The target was a DUF732 domain-containing protein from Mycobacteriaceae.

Target sequence: MKNTAWLAGPIAAVATGLVAIGAAPIANADGADDTYLRTLQQRGLSWPNGQDQMMINAGHAVCQDFDAGDTMAQTVDDVKKALGVSNMGAGSIVGAAVAAYCPQNRSKM

Starting nanobody, numbered sequentially along the chain: QVQLVESGGGLVQAGGSLRLSCAASGSDFSAYAMGWYRQAPGKQRDFLAVILSDGVTDYADSVKGRFTISRDNAKNTAYLQMNSLKVEDTAVYYCAAARRALGDFDYWGQGTQVTVSS

The two are predicted to dock like this:
Amino acid sequence: MKNTAWLAGPIAAVATGLVAIGAAPIANADGADDTYLRTLQQRGLSWPNGQDQMMINAGHAVCQDFDAGDTMAQTVDDVKKALGVSNMGAGSIVGAAVAAYCPQNRSKM
Amino acid sequence: QVQLVESGGGLVQAGGSLRLSCAASGSDFSAYAMGWYRQAPGKQRDFLAVILSDGVTDYADSVKGRFTISRDNAKNTAYLQMNSLKVEDTAVYYCAAARRALGDFDYWGQGTQVTVSS
């Protein structure tokens, strides 16, 4: 990890295929951030409490890498390695990030 | 190919402040994530801060609240503002650039010495 642009090592963002979603009171924040995090929760991702900002930062990193010309497959693999999530979890992060932060990249998916 | 040159290092008393600059040349600076690391003698190189191409920042816990990374794309320069400096902050400080935020940093500067005296 020592030379990566991404700060944190893998997190325990686990997409188990089981969806256990209660209605969470969402504090108002940036509308894009709220949409992004809600989409991840709806797709069955969870992450430790207090780590919302780290998940948001990962979404912006996805957009930078697409803007740099990375393929969908490469970006998913990089998210998987950086965050320690499953292929499904990484795909969900990539899709939610493009929809919320960089929709101009949707056609490249 | 990007060349990075750090400046602004030097000797400062504990509690003081210092601003480091990282001047980039050679490529489209605005497309790069910029980062700062430091290395004290005999220790591993430590991550300090990163700023993505869109301005989003993140910090190591050890410097959060004291250090601020920023960028000026018009000047092709990244900055590290260091406040409330401690003797433990004494190190060589390196800037780095990455085209891919989720990948490794591709380019590194030569480093600038920061020495904090008590």

All structures and effects on binding described here were computer predictions, not measurements.

The first trial, Arg99Gly/Phe105Tyr, came out far behind the starting design in the prediction. In the binder's CDR3 loop, Arg99 had rested against target Ala68 and hydrogen-bonded through its backbone to target Gln64. Binder Phe105 had lain along target Thr4 and Ala5, pairing backbones with Asn3. The variant could not be placed reliably on the target. Glycine may have loosened the loop, but neither swap was tested alone.

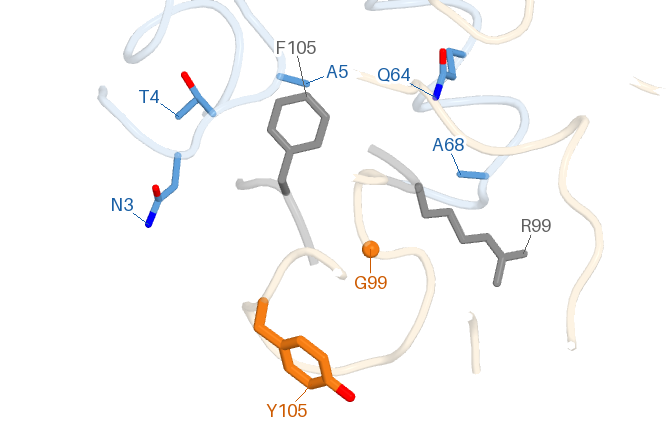
Arg99Gly/Phe105Tyr overlaid on the earlier pose near target Asn3, Thr4, Gln64 and Ala68, with old side chains gray, new ones orange and target residues blue. Throughout, dashed lines are the polar contacts of just the one model drawn; the text counts only contacts that most of the models share.

Asp58Trp/Arg99Asn was expected to hurt binding severely. It replaced a CDR2 carboxylate that had hydrogen-bonded to target Asn57 with a bulky ring, and shortened the side chain beside target Ala68. No dependable complex emerged to show which loss mattered.

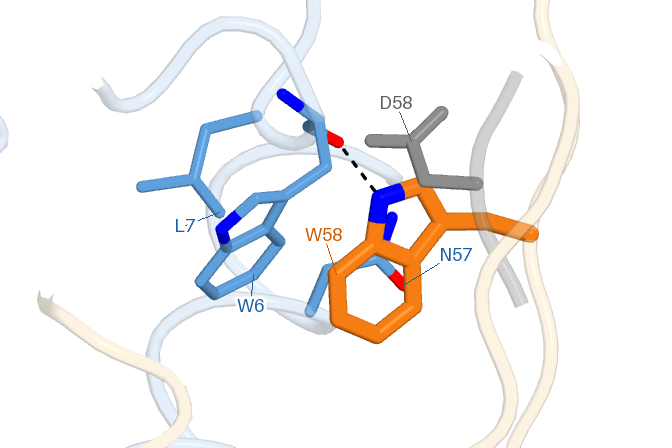
Asp58Trp with target Trp6, Leu7 and Asn57.

Ala33His/Val50Tyr also fell far behind the start in the prediction. Binder Ala33 in CDR1 had only grazed target Gln64, while Val50 in CDR2 had sat against target Ala5. Two rings in place of small side chains may have crowded the interface, though the binding arrangement was too uncertain to confirm this.

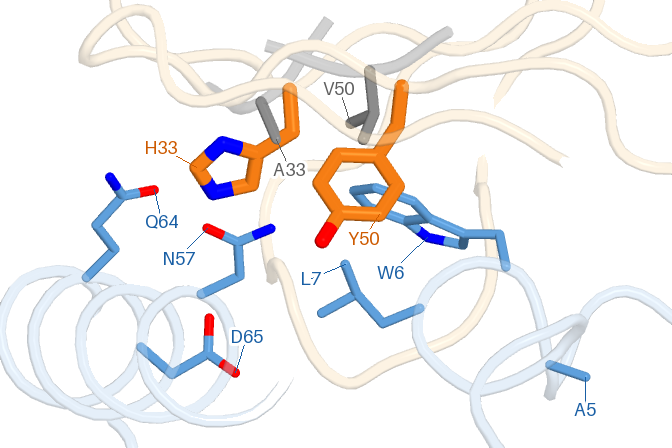
Ala33His/Val50Tyr with target Ala5, Trp6, Asn57 and Gln64.

Asp58Glu/Gly103Thr came out ahead in the prediction and became the running best. Glu58, one carbon longer than aspartate, kept the hydrogen bond to target Asn57 and also reached target Trp6. In CDR3, Thr103 gave up glycine's backbone bond to target Ala5 and met target Asp78 instead. Binder Phe47 and Leu52 also closed against Trp6, although Phe105 lost its backbone pairing with target Asn3. Better burial of the tryptophan was a plausible source of the gain, but the credit belonged to the pair.

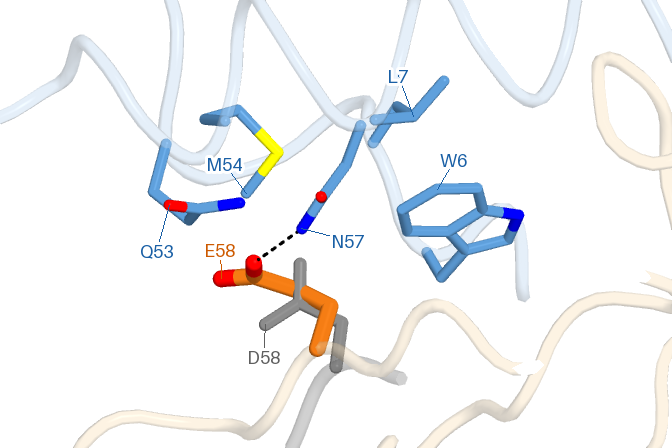
Asp58Glu with target Trp6, Leu7 and Asn57.

Ser53Ala/Arg99Leu finished level with the running best in the prediction and was not kept. In CDR2, Ala53 lost serine's side-chain hydrogen bond and close fit with target Gln64 but retained the backbone bond. Leu99 preserved both of arginine's interactions, with target Gln64 and Ala68. Apparently neither the hydroxyl nor the positive charge was essential.

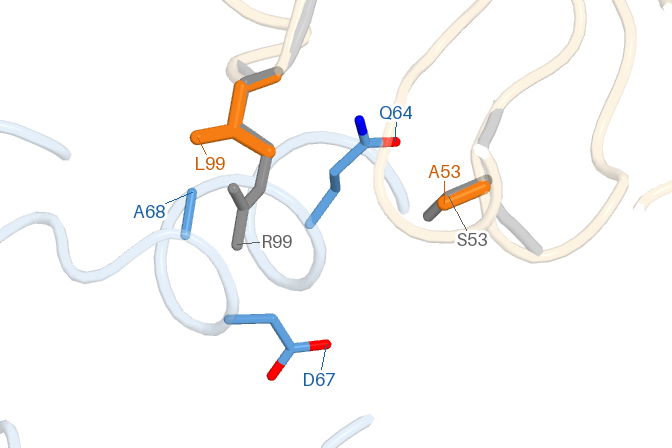
Ser53Ala/Arg99Leu with target Gln64, Asp67 and Ala68.

Val56Lys/Arg100Gly was expected to hurt badly. Val56 in CDR2 had nestled against target Asn57 and His60. Arg100 in CDR3 had formed a salt bridge with target Asp70, contacted Asp65 and hydrogen-bonded to the backbone of Ala68. The variant had no trustworthy placement. Removing a positive charge from that acidic patch was a likely cost, though the lysine could have contributed.

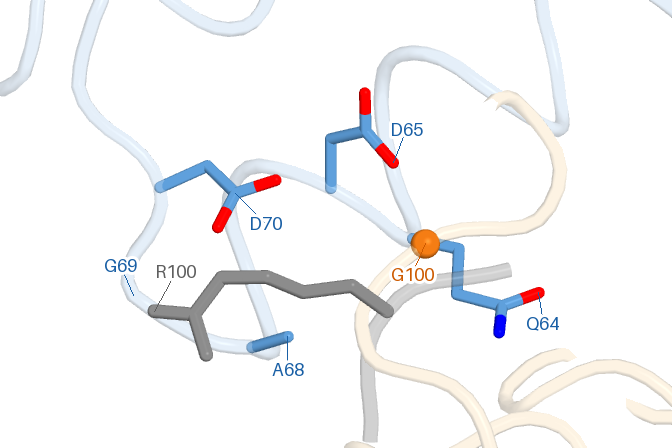
Arg100Gly with target Asp65, Ala68 and Asp70.

With Ser53Asp/Glu58Arg, the design came out far behind in the prediction. The swaps put a negative charge beside target Gln64 and reversed the charge of the residue contacting target Trp6 and Asn57. Either might have disturbed the CDR2 hydrogen bonds, but the new contacts could not be established.

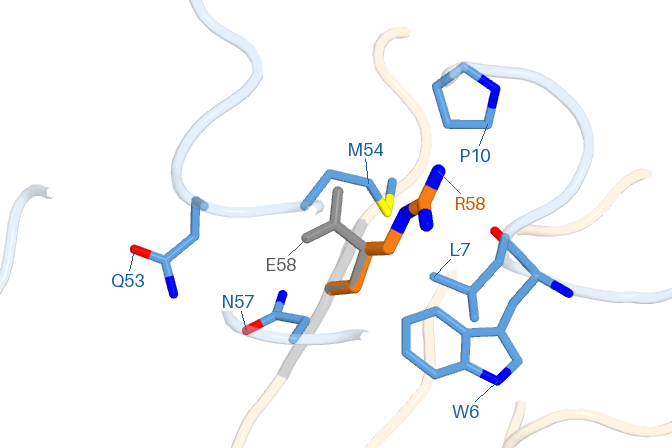
Glu58Arg overlaid on the earlier pose near target Trp6, Gln53, Met54 and Asn57.

Ser53Gln/Leu102Lys was likewise expected to hurt greatly. Leu102 in CDR3 had fitted among target Ala61, Val62, Asp65, Asp78 and Val79, all in helices. The variant found no convincing fit. Despite the nearby acids, this partly nonpolar site may have suited leucine better than lysine, and the longer residue at binder position 53 may also have crowded target Gln64.

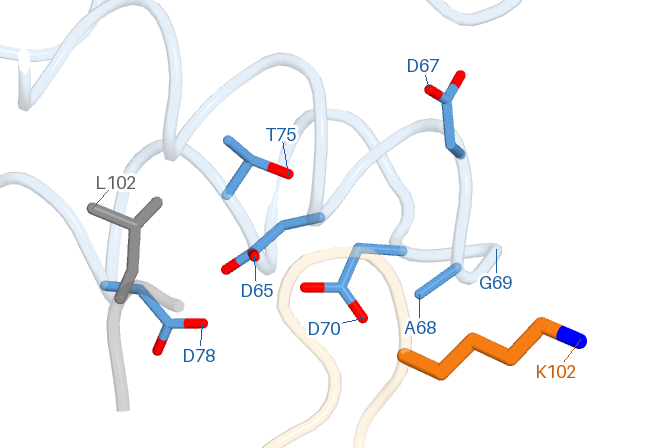
Leu102Lys overlaid on the earlier pose near target Asp65, Asp70, Thr75 and Asp78.

Ala33Val/Ser53Ala was expected to help, and both swaps joined Glu58 and Thr103 in the running best. Val33 pressed against target Gln64, which alanine had hardly reached, while Ala53 again kept only its backbone bond to that residue. Binder Ala101 also regained contact with Gln64, although Leu52 lost touch with target Ala61. Since Ser53Ala had already appeared in a neutral pair, the modest extra bulk of valine seemed the likelier cause, without being isolated.

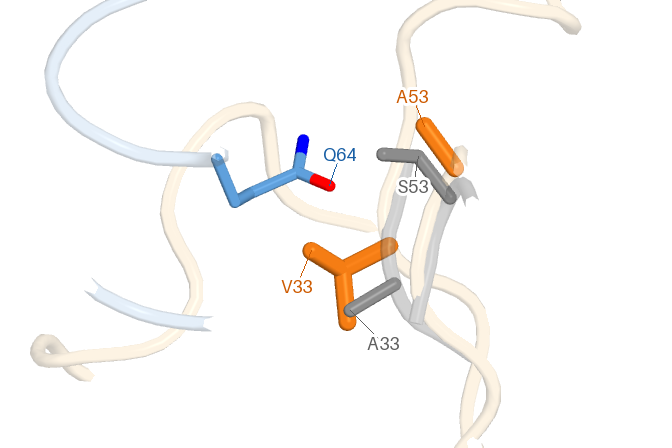
Ala33Val/Ser53Ala with target Gln64.

Arg100Ser/Phe105Val came out far behind the new running best in the prediction. Ser100 still hydrogen-bonded to target Asp70, but the salt bridge and the contact with Asp65 were gone. Val105 met target Trp6 instead of holding Asn3 and Ala5. Other binder residues gained contacts with Trp6 as well, so surrounding that ring evidently could not offset the losses.

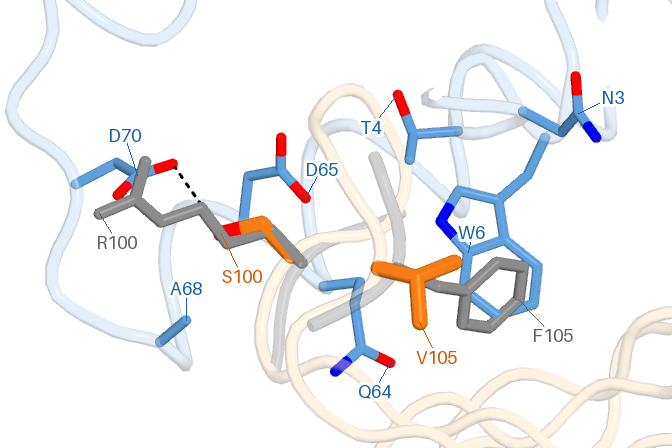
Arg100Ser/Phe105Val with target Asn3, Trp6, Asp65 and Asp70.

Ala31His/Leu102Asn was expected to hurt substantially. His31 in CDR1 retained alanine's backbone bond to target Gln64. Asn102 hydrogen-bonded to target Asp65 and touched Trp6 and Asp78, but no longer covered Ala61 and Val62. The loss of that nonpolar contact was the most plausible explanation, consistent with the earlier lysine variant.

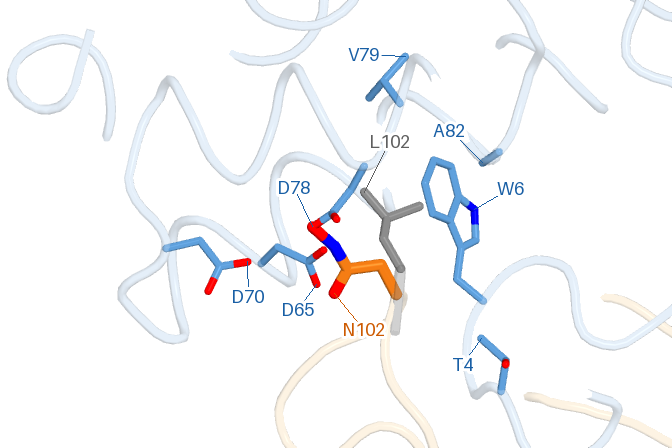
Leu102Asn with target Trp6, Asp65, Asp78 and Val79.

Asp104Thr/Phe105Leu made essentially no difference in the prediction, and the running best stood. In CDR3, Asp104 had touched target Asn3 and hydrogen-bonded to Thr4, whereas threonine made no lasting contact. Leu105 merely brushed target Asn3. Losing so much at no evident cost suggested that this grip on the target's N-terminus contributed little, and pointed toward Arg100Ser as the costlier half of Arg100Ser/Phe105Val.

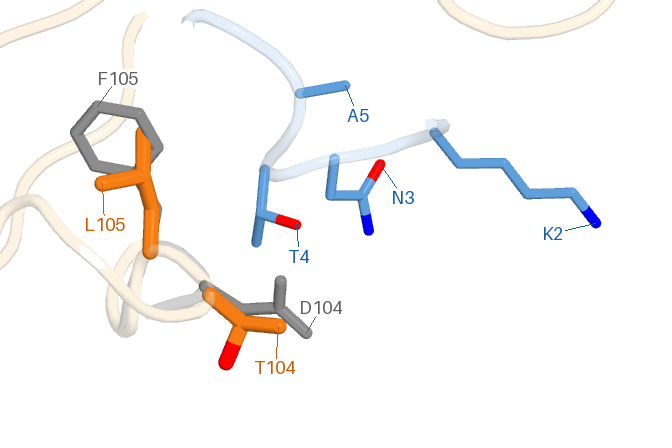
Asp104Thr/Phe105Leu with target Lys2, Asn3, Thr4 and Ala5.

Val56Arg/Thr103Gly came out behind in the prediction. Arg56 added hydrogen bonds to target Asn57 and His60, and binder residue 103 only skimmed the target before and after. Elsewhere, binder Val33, Tyr37 and Leu52 lost their packing against target Gln64, Asn3 and His60, respectively. The larger side chain or a more flexible CDR3 may have shifted the fit enough to outweigh the new bonds.

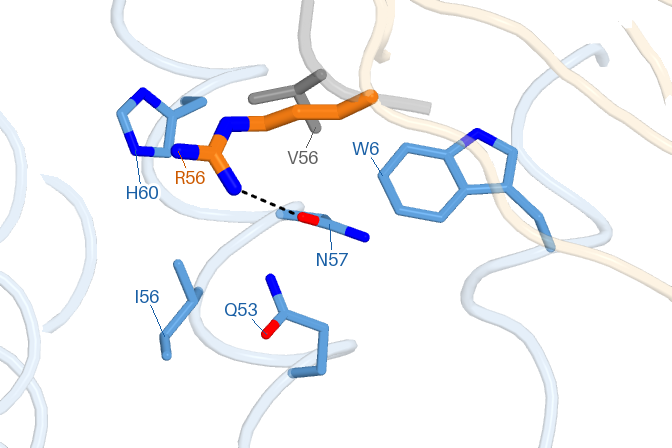
Val56Arg with target Trp6, Asn57 and His60.

Ala31Ser/Arg99Leu was expected neither to help nor to hurt, and was not carried forward. Both binder positions held target Gln64 through their backbones before and after, which probably explained their tolerance of these side chains.

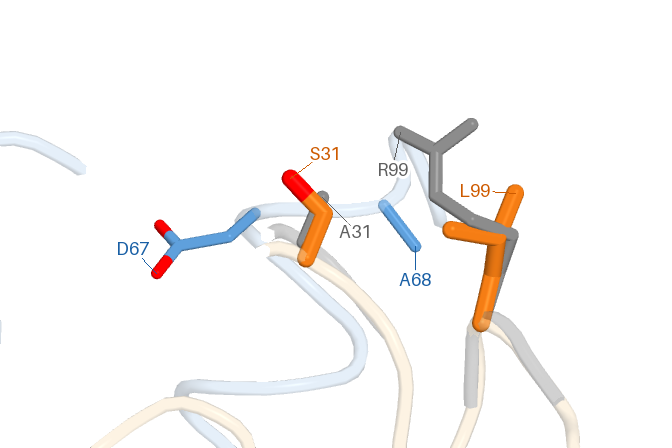
Ala31Ser/Arg99Leu with target Asp67 and Ala68.

Ala101Val/Thr103Gly landed far behind in the prediction. Val101 in CDR3 kept alanine's contacts with target Ala61, Gln64 and Asp65 and added Trp6, while Gly103 lost threonine's faint contacts. These changes did not explain the drop. Both trials that restored Gly103 had lost ground, so threonine may have supported the loop's shape.

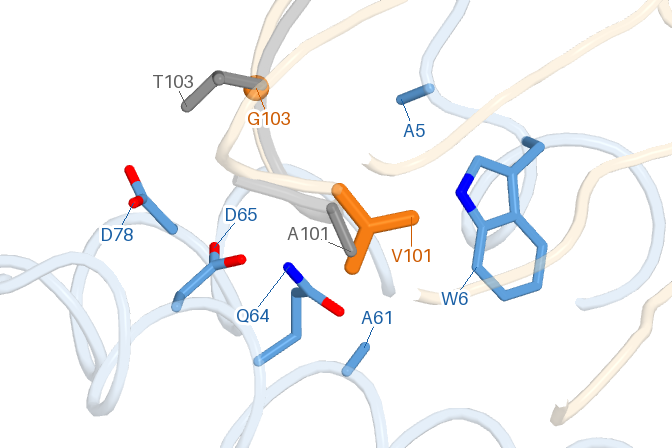
Ala101Val/Thr103Gly with target Trp6, Ala61, Gln64, Asp65 and Asp78.

Asp54Tyr/Phe105Ser was expected to hurt sharply. In CDR2, Tyr54 gave up aspartate's hydrogen bond to target His60 and leaned against Cys63 and Gln64, while binder Val56 lost contact with target Asn57. Ser105 scarcely reached target Asn3. Leucine had shed the same contacts at position 105 in a neutral pair, which cast suspicion on Tyr54, though a small polar residue at 105 might also have unsettled CDR3.

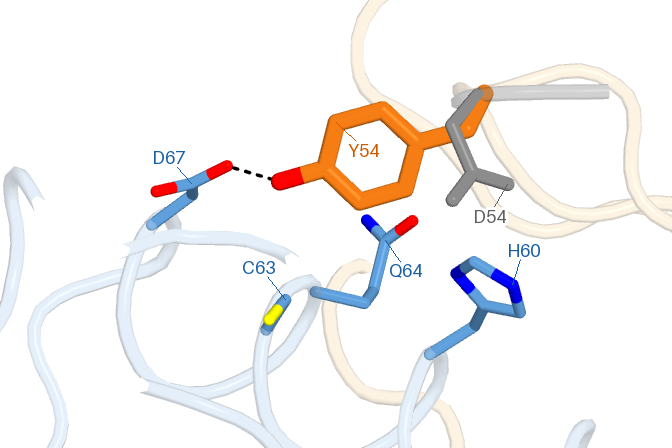
Asp54Tyr with target His60, Cys63, Gln64 and Asp67.

The best design overall was Ala33Val/Ser53Ala/Asp58Glu/Gly103Thr, which came out far ahead of the start in the prediction and had a confidently modelled interface.

Final sequence: QVQLVESGGGLVQAGGSLRLSCAASGSDFSAYVMGWYRQAPGKQRDFLAVILADGVTEYADSVKGRFTISRDNAKNTAYLQMNSLKVEDTAVYYCAAARRALTDFDYWGQGTQVTVSS

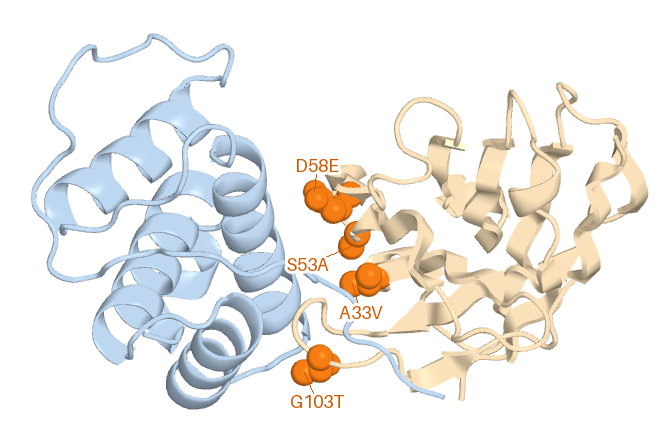
The whole final complex, with the target pale blue, the binder pale orange and the side chains of Ala33Val/Ser53Ala/Asp58Glu/Gly103Thr as orange spheres.

The predictions favored a binder that held the target's helical surface from Asn57 to Asp65, along with Trp6 and Asp70. In CDR3, that meant positively charged Arg100 against target Asp70, small Ala101, nonpolar Leu102 over target Ala61 and Val62, and threonine rather than glycine at 103. In CDR2, it meant Asp54 bonded to target His60, compact Val56 beside it, and Glu58 spanning target Asn57 and Trp6. Target Gln64 was held by backbone bonds from binder positions 31, 53 and 99, with medium-sized, nonpolar Val33 alongside. The binder tolerated Ser31, Leu99, Thr104 and Leu105.

The predictions disfavored designs that removed the charge at binder position 100, made 102 polar, put long basic side chains at 56 or 58, introduced rings at 33, 50, 54 or 58, or added glycine to CDR3. Because every trial combined two swaps, each of these single-position preferences remained an inference.